Designing a minibinder against an Ecp2 effector domain protein

A proline, flanked by phenylalanine and alanine in a surface loop, marks the binding site on this target, an Ecp2 effector protein domain-containing protein from leotiomyceta. All structures and outcomes here are computed, and none has been measured at the bench.

The target sequence, possibly a single domain: MKTSSLLLVLTSTATATVYKRFNFPGLEHMVAGQRLFPANVIAGFNADYSEYNASSWAKYVLAQCQGQFNASCDSTISLSAINSGTPKTRDWFGYVFRGGVPSKSDYHKAEQVEDTVVYIAQNKTRAH

The starting binder: MPIFPAPGYIAVQLPDREGREVAVSLDDDAVLTAYDLDGNVIRERQLPSPDVDSDDELVALARELLA

In silico complex, binder last:
């Protein structure tokens, strides 16, 4: 009895991860909350503020999710913020996350955060 | 062990005593905090200083917190 035909549905189109921009009012000043950061970080990235703008930095972080980390990346966040070092400067920060597709409740406002862009996986299988 | 900076703190991912993946952060207020994969705080400790001399020292503090 073969009620399952598991071979043909792997035409790879089902495995190609599509990422979409996730946006809602106020997100531009938000960071990832405790469900994502820091335990579900796959990788983090930073750069001097002069090296990118919000769009080009978001594209850089998304490219990491689509490439090196594609097997596990469920979402990205990219933003600018004041670093805690000396001197205090505005820098770009980005992270790629595992831990499933996030929702609005996974983000919250933080001081001196700007330029936040989030991408989320669109066609990944949901966890139970 | 992945170590990554963030605005206002630094964090490391490592296994706990039971082998489960957790993360430990040290913020500018010298609070060392452990998180599970659901984002729950599982431990917290106030340190005398937020400064660490090396990545190895951060890992050692994290292991001590999780012990």
């Amino acid at each position: 009895m073969k009620t399952s035909s598991l071979l043909l549905v792997l035409t790879s189109t089902a495995t190609a991860t599509v990422y979409k921009r996730f946006n809602f009012p106020g997100l531009e000043h938000m960071v990832a909350g405790q469900r994502l950061f820091p335990a579900n970080v796959i990788a983090g990235f930073n750069a001097d503020y002069s090296e990118y703008n919000a769009s080009s930095w978001a594209k850089y972080v998304l490219a990491q999710c689509q490439g090196q980390f594609n097997a596990s990346c469920d979402s990205t966040i990219s933003l600018s913020a004041i670093n805690s070092g000396t001197p205090k400067t505005r820098d770009w920060f980005g992270y790629v996350f595992r831990g499933g597709v996030p929702s609005k409740s996974d983000y919250h406002k933080a001081e001196q955060v700007e330029d936040t862009v989030v991408y989320i996986a669109q066609n990944k299988t949901r966890a139970h | 062990m992945p170590i990554f900076p963030a605005p206002g703190y630094i964090a490391v991912q490592l296994p706990d005593r039971e082998g489960r993946e957790v993360a430990v952060s040290l913020d500018d207020d010298a609070v060392l905090t452990a998180y599970d994969l659901d984002g729950n705080v599982i431990r917290e400790r106030q340190l005398p200083s937020p400064d660490v001399d090396s990545d190895d020292e951060l890992v050692a503090l994290a292991r001590e917190l999780l012990a």

At the start, binder F4, A11, A23 and Y35 surround that proline, target P38, while binder Q13 hydrogen-bonds to the loop's backbone. Each candidate is made from, and compared with, the best design so far, called the baseline.

1. Q: What does F4L do in the binder's first strand? A: It ranks lower. Phenylalanine rests against target F37, P38 and V41, whereas the leucine candidate has no reliable pose. Leucine is also hydrophobic, so the broad aromatic ring probably matters.

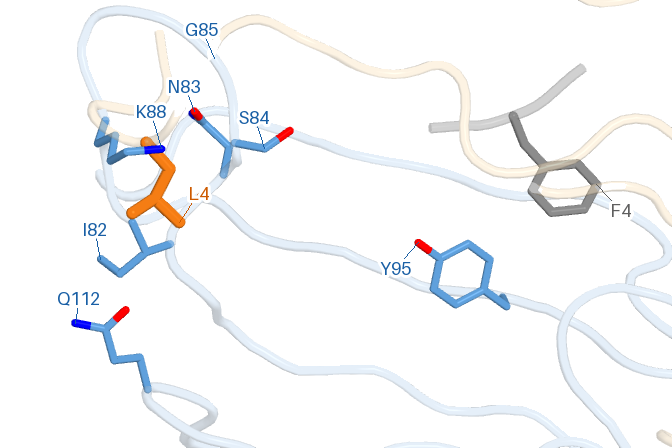
F4L laid onto the earlier design's pose, with the old side chain gray, the new one orange and target residues, including I82, S84 and Y95, blue. Dashes in these pictures mark polar contacts in a single prediction; the text counts only contacts that most of the models share.

2. Q: How does P2Q+P5R, in the same strand, fare? A: The modelled interface improves greatly, and this becomes the baseline. Binder P2 has no consistent contact, but glutamine hydrogen-bonds to the backbone of target I42. Position 5 keeps its backbone bond to target Y95. The new bond may help, as may removing prolines from a strand, but neither mutation is tested alone.

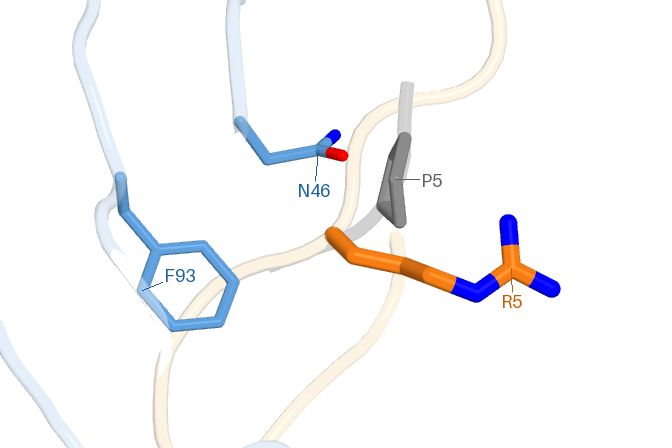
P5R with target N46 and F93.

3. Q: What follows from R5M+E21L, in the first and third strands? A: The pair is expected to reduce affinity. Methionine preserves the backbone bond to target Y95. Binder E21, initially salt-bridged to target R98, only grazes it in this baseline, and leucine brushes target A39 and R98. Losing a negative charge near arginine may cost something, though the mutations' effects cannot be separated.

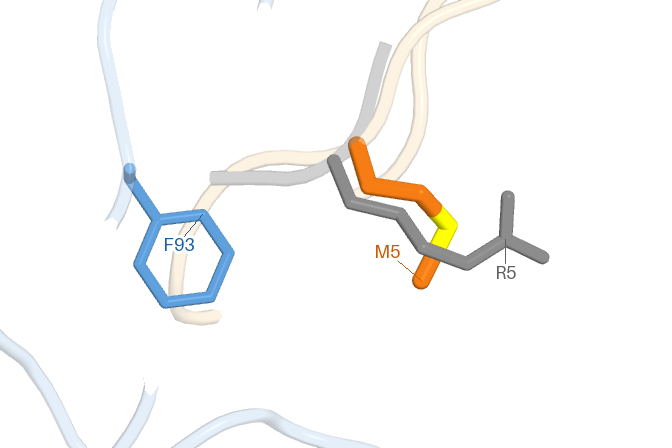
R5M with target F93.

4. Q: And E21I alone? A: This candidate ranks lower. The faint contact with target R98 disappears, as does the bond from binder Q2 to target I42. Both hydrophobic replacements are consistent with a preference for glutamate here.

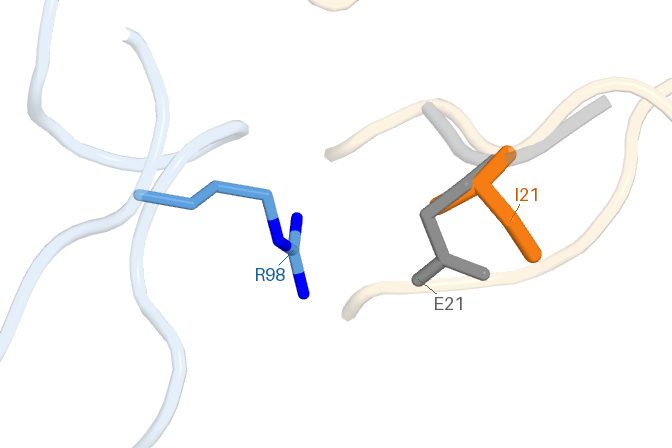
E21I with target R98.

5. Q: What about S25T+A30G, in the third and fourth strands? A: It is predicted to stabilize the complex, and both mutations join the baseline. Serine only skims target P38, while threonine settles against it, although binder A11 loses its own contact there. Position 30 has no lasting contact either way. Threonine's extra methyl group is a plausible but unisolated cause.

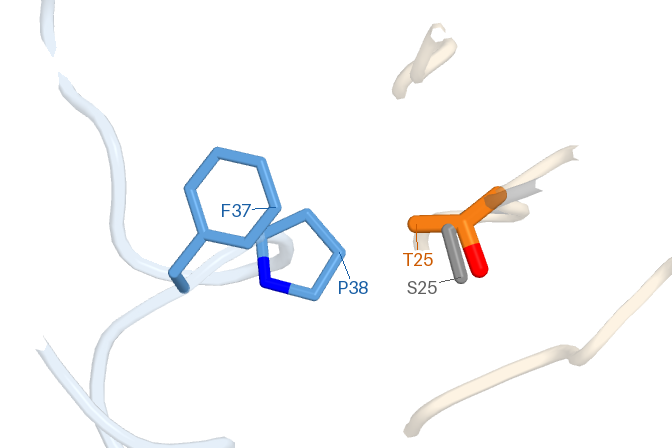
S25T with target F37 and P38.

6. Q: How does the loop mutation D36E compare? A: The modelled interface deteriorates. Either acid makes only glancing contact with target A39, and binder D28 gains a hydrogen bond to target S84. The contacts do not explain the decline.

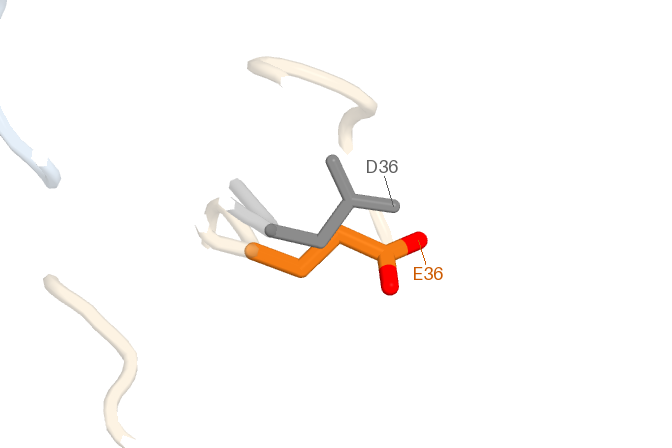
D36E, with no target residue close enough to draw.

7. Q: What happens with A23H+L37A, in the third strand and a loop? A: It ranks far lower, with no dependable pose. In the baseline, binder A23 fits against target P38 and A39, and binder L37 covers that same alanine. Histidine may crowd the target loop while the shorter residue at 37 uncovers it.

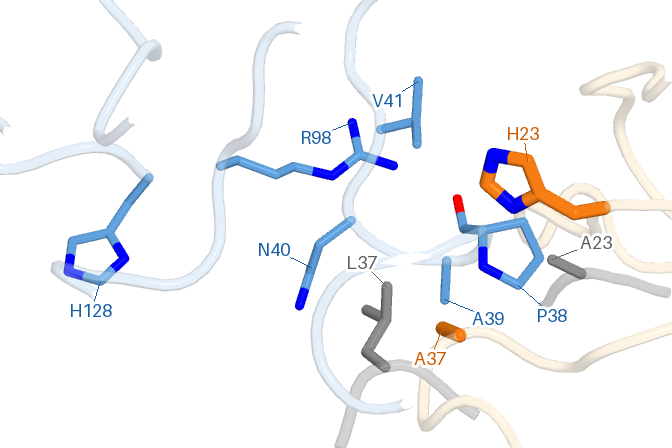
A23H+L37A with target P38, A39, N40 and V41.

8. Q: What does L37A do by itself? A: It is expected to reduce affinity sharply. The backbone bond to target N40 survives, but the packing against target A39 goes, and a new bond from binder D28 to target S84 does not compensate. Leucine's nonpolar reach appears important in its own right.

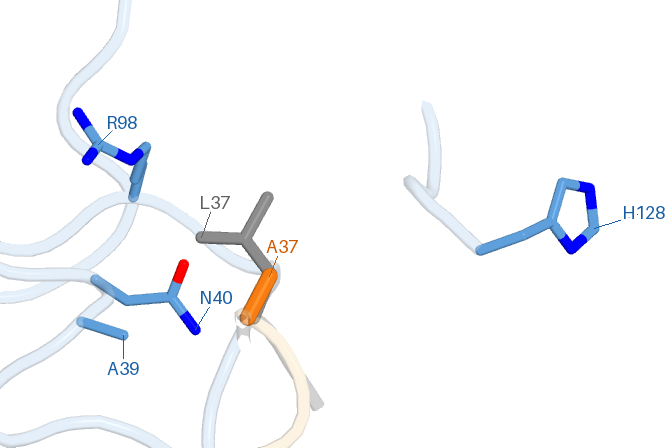
L37A with target A39, N40 and R98.

9. Q: Where does A6T+D36T, in the first strand and a loop, stand? A: Far lower in rank. Binder A6 lies against target F37 and binder D36 just reaches target A39, but the candidate cannot be placed with confidence. Branched, polar threonine may fit poorly beside the ring, though either mutation could be responsible.

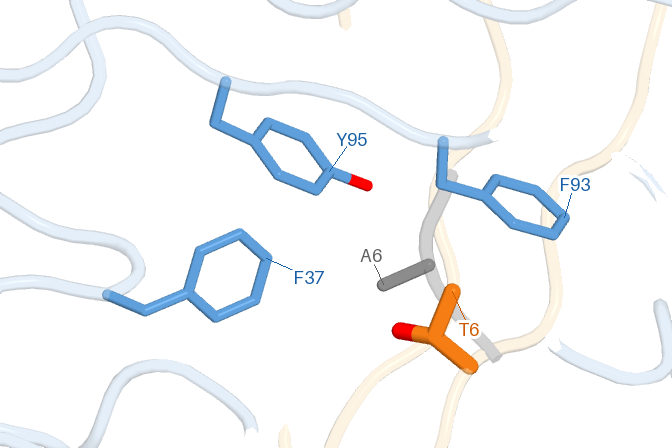
A6T with target F37, F93 and Y95.

10. Q: What is the effect of T25I? A: It is predicted to destabilize the complex severely. Threonine's contact with target P38 gives way to an uncertain pose. Isoleucine keeps the branching but replaces the hydroxyl with an ethyl group, suggesting that space is tight or that the hydroxyl matters.

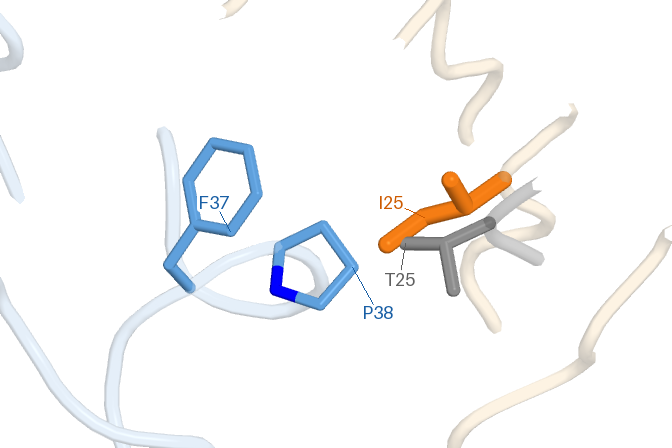
T25I with target F37 and P38.

11. Q: How does A6F+L37P turn out? A: The modelled interface deteriorates badly. Binder A6 and L37 normally meet target F37 and A39 respectively, and no trustworthy pose remains. A phenyl ring may overfill alanine's space, and proline may distort the backbone that bonds to target N40.

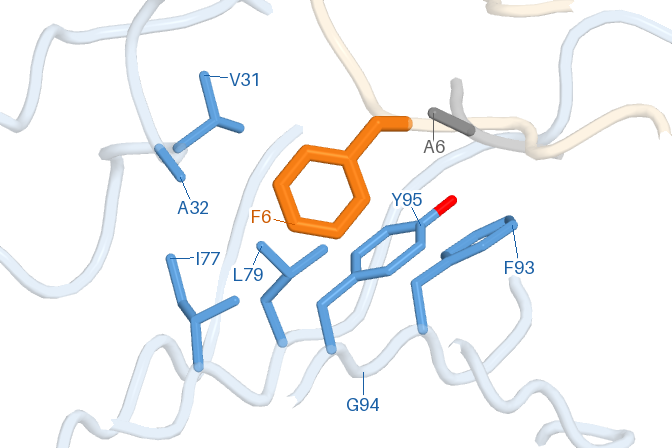
A6F with target L79, F93 and Y95.

12. Q: What comes of Q13F+L37N, in the second strand and a loop? A: A large reduction in affinity is expected, and the pose is unresolved. Binder Q13 hydrogen-bonds to the backbone of target P38, A39 and V41, which a phenyl ring cannot do. Asparagine also offers target A39 less nonpolar surface than leucine, so both mutations may contribute.

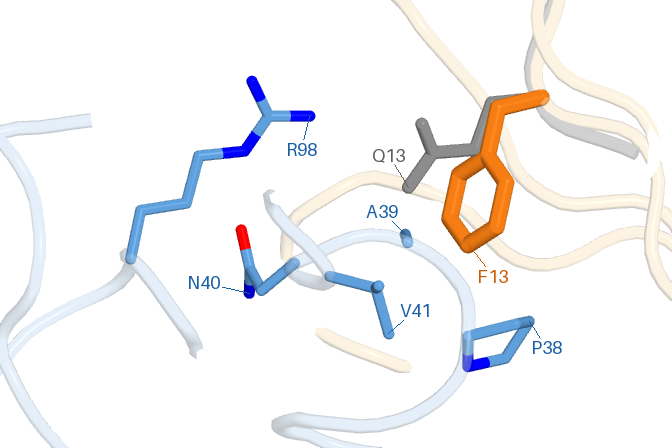
Q13F laid onto the earlier design's pose, with target P38, A39, N40 and V41.

13. Q: How does R5F compare? A: It ranks about level, and the baseline keeps arginine. The bond to target Y95 persists, and binder D28 gains one to target S84. Position 5 binds through its backbone, which probably explains why such different side chains serve similarly.

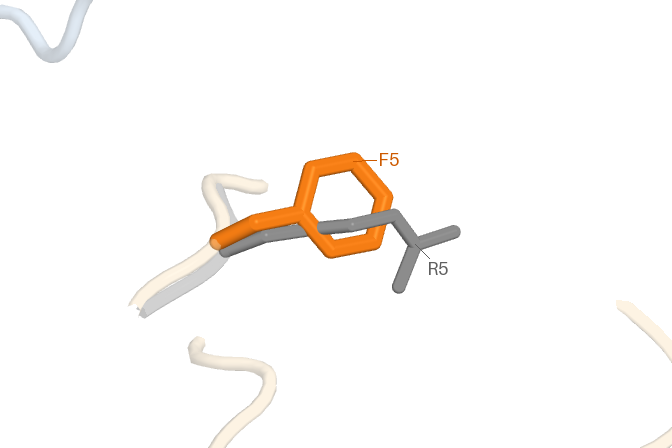
R5F, with no target residue near enough to show.

14. Q: What about A23Y+D28S, in the third strand and a loop? A: The pair is predicted to destabilize the complex greatly, leaving no clear pose. Binder A23 sits snugly on target P38 and A39, whereas binder D28 hardly meets target S84. Crowding by tyrosine seems likely, although position 23 is not changed alone.

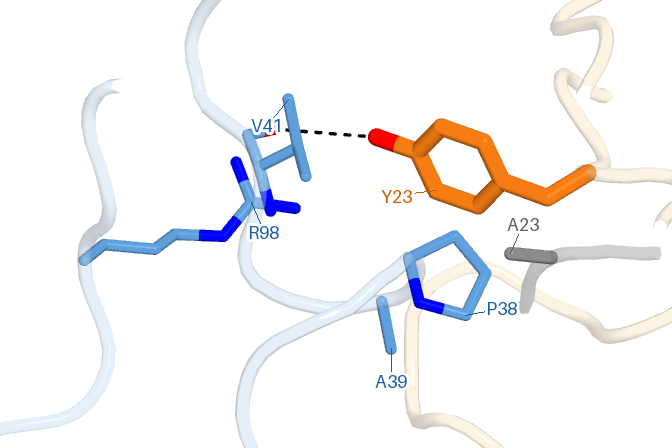
A23Y with target P38, A39, V41 and R98.

15. Q: What does Q2M+F4A do to the first strand? A: The candidate ranks far lower and cannot be reliably positioned. Methionine lacks the amide of glutamine, the residue bonded to target I42, and alanine removes the ring lying against target F37, P38 and V41. The result agrees with F4L, but both losses may count.

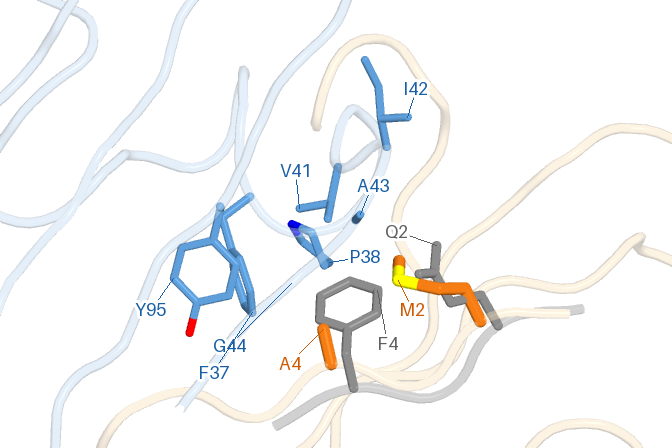
Q2M+F4A with target F37, P38, V41 and I42.

16. Q: How does P7S, in the loop after that strand, fare? A: The modelled interface deteriorates steeply. Proline nestles against target A81 and F93, while serine instead hydrogen-bonds to the backbone of target I82. That bond apparently cannot replace the ring's nonpolar contact or its stiffening of the loop.

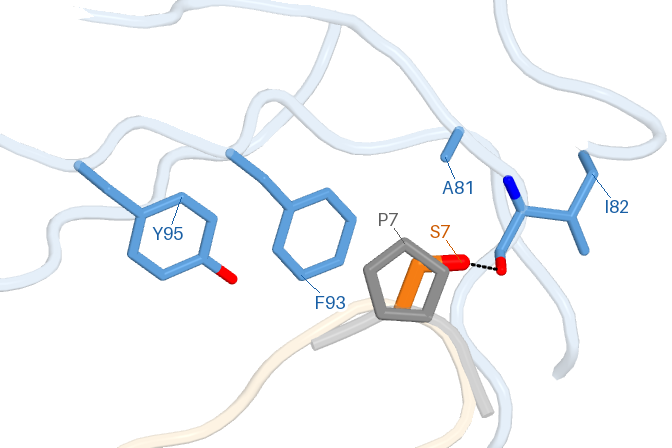
P7S with target A81, I82, F93 and Y95.

17. Q: What follows from Y9M in the second strand? A: It is expected to enhance affinity greatly and enters the baseline. Tyrosine touches target F37 in the starting design but has no stable contact by this stage. Methionine packs against that ring, and binder D28 also comes to rest on target S84. A flexible nonpolar chain may follow the aromatic surface more easily than rigid tyrosine.

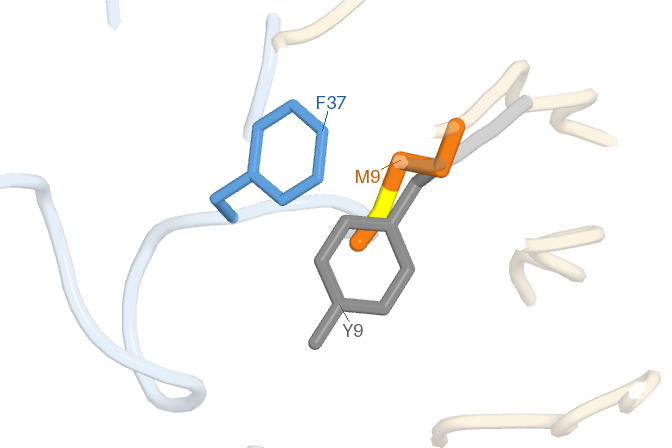
Y9M with target F37.

18. Q: What does V41I do in a binder loop? A: The ranking is essentially unchanged, so valine stays. Both side chains merely brush target Q34, suggesting a peripheral position. Binder D28 loses its packing against target S84 at no evident cost.

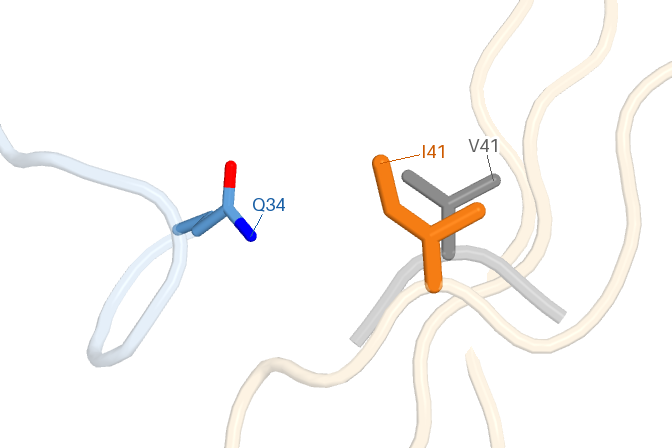
Binder V41I with target Q34.

19. Q: Where does R5Q+L37Y stand? A: It ranks far lower. Glutamine keeps the backbone bond to target Y95 and adds contact with target F93. Tyrosine, however, only grazes target A39, N40 and R98, losing leucine's packing and backbone bond. Given the tolerance of R5F, an ill-fitting ring at 37 is the likelier cause.

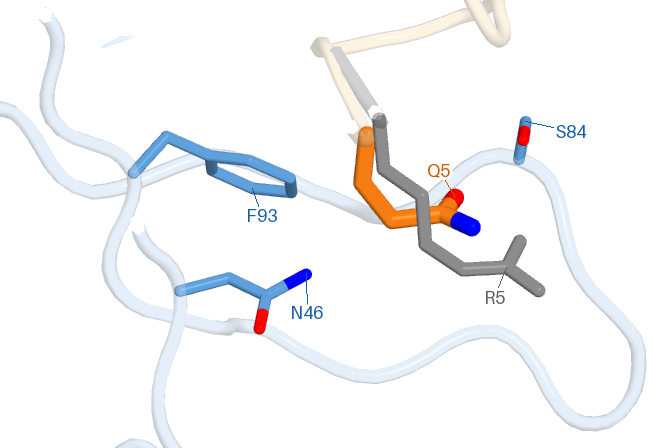
R5Q with target N46, S84 and F93.

The best design is candidate 17, which carries P2Q+P5R+Y9M+S25T+A30G and ranks far higher than the start, with a confidently predicted interface.

Its sequence: MQIFRAPGMIAVQLPDREGREVAVTLDDDGVLTAYDLDGNVIRERQLPSPDVDSDDELVALARELLA

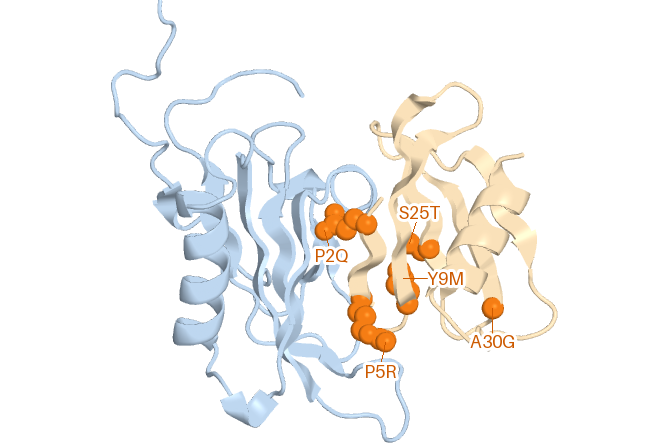
The final complex, with the target pale blue, the binder pale orange and side chains that differ from the start as orange spheres.

The predictions favor a binder that encloses the target loop from F37 to V41 with closely fitted side chains: aromatic F4, flexible nonpolar M9, compact T25, aliphatic L37 and probably small alanines at 6 and 23. Beside that loop, they favor binder P7 against target A81 and F93. Binder Y35 also lies on target Q34 and P38, although no alternative is tested.

The favored polar contacts mostly involve backbone. Binder glutamines 2 and 13 bond to the target's main chain, while the binder's backbone at 5, 37 and 39 bonds to target Y95, N40 and Q34 respectively. Binder positions 5 and 41 allow some variation, whereas glutamate seems preferable at 21 and aspartate at 36. The predictions argue against shrinking binder F4 or L37, exchanging P7 for serine, or putting isoleucine at 25. Less certainly, since the evidence comes from paired mutations, they discourage bulky rings at binder positions 6, 13, 23 and 37.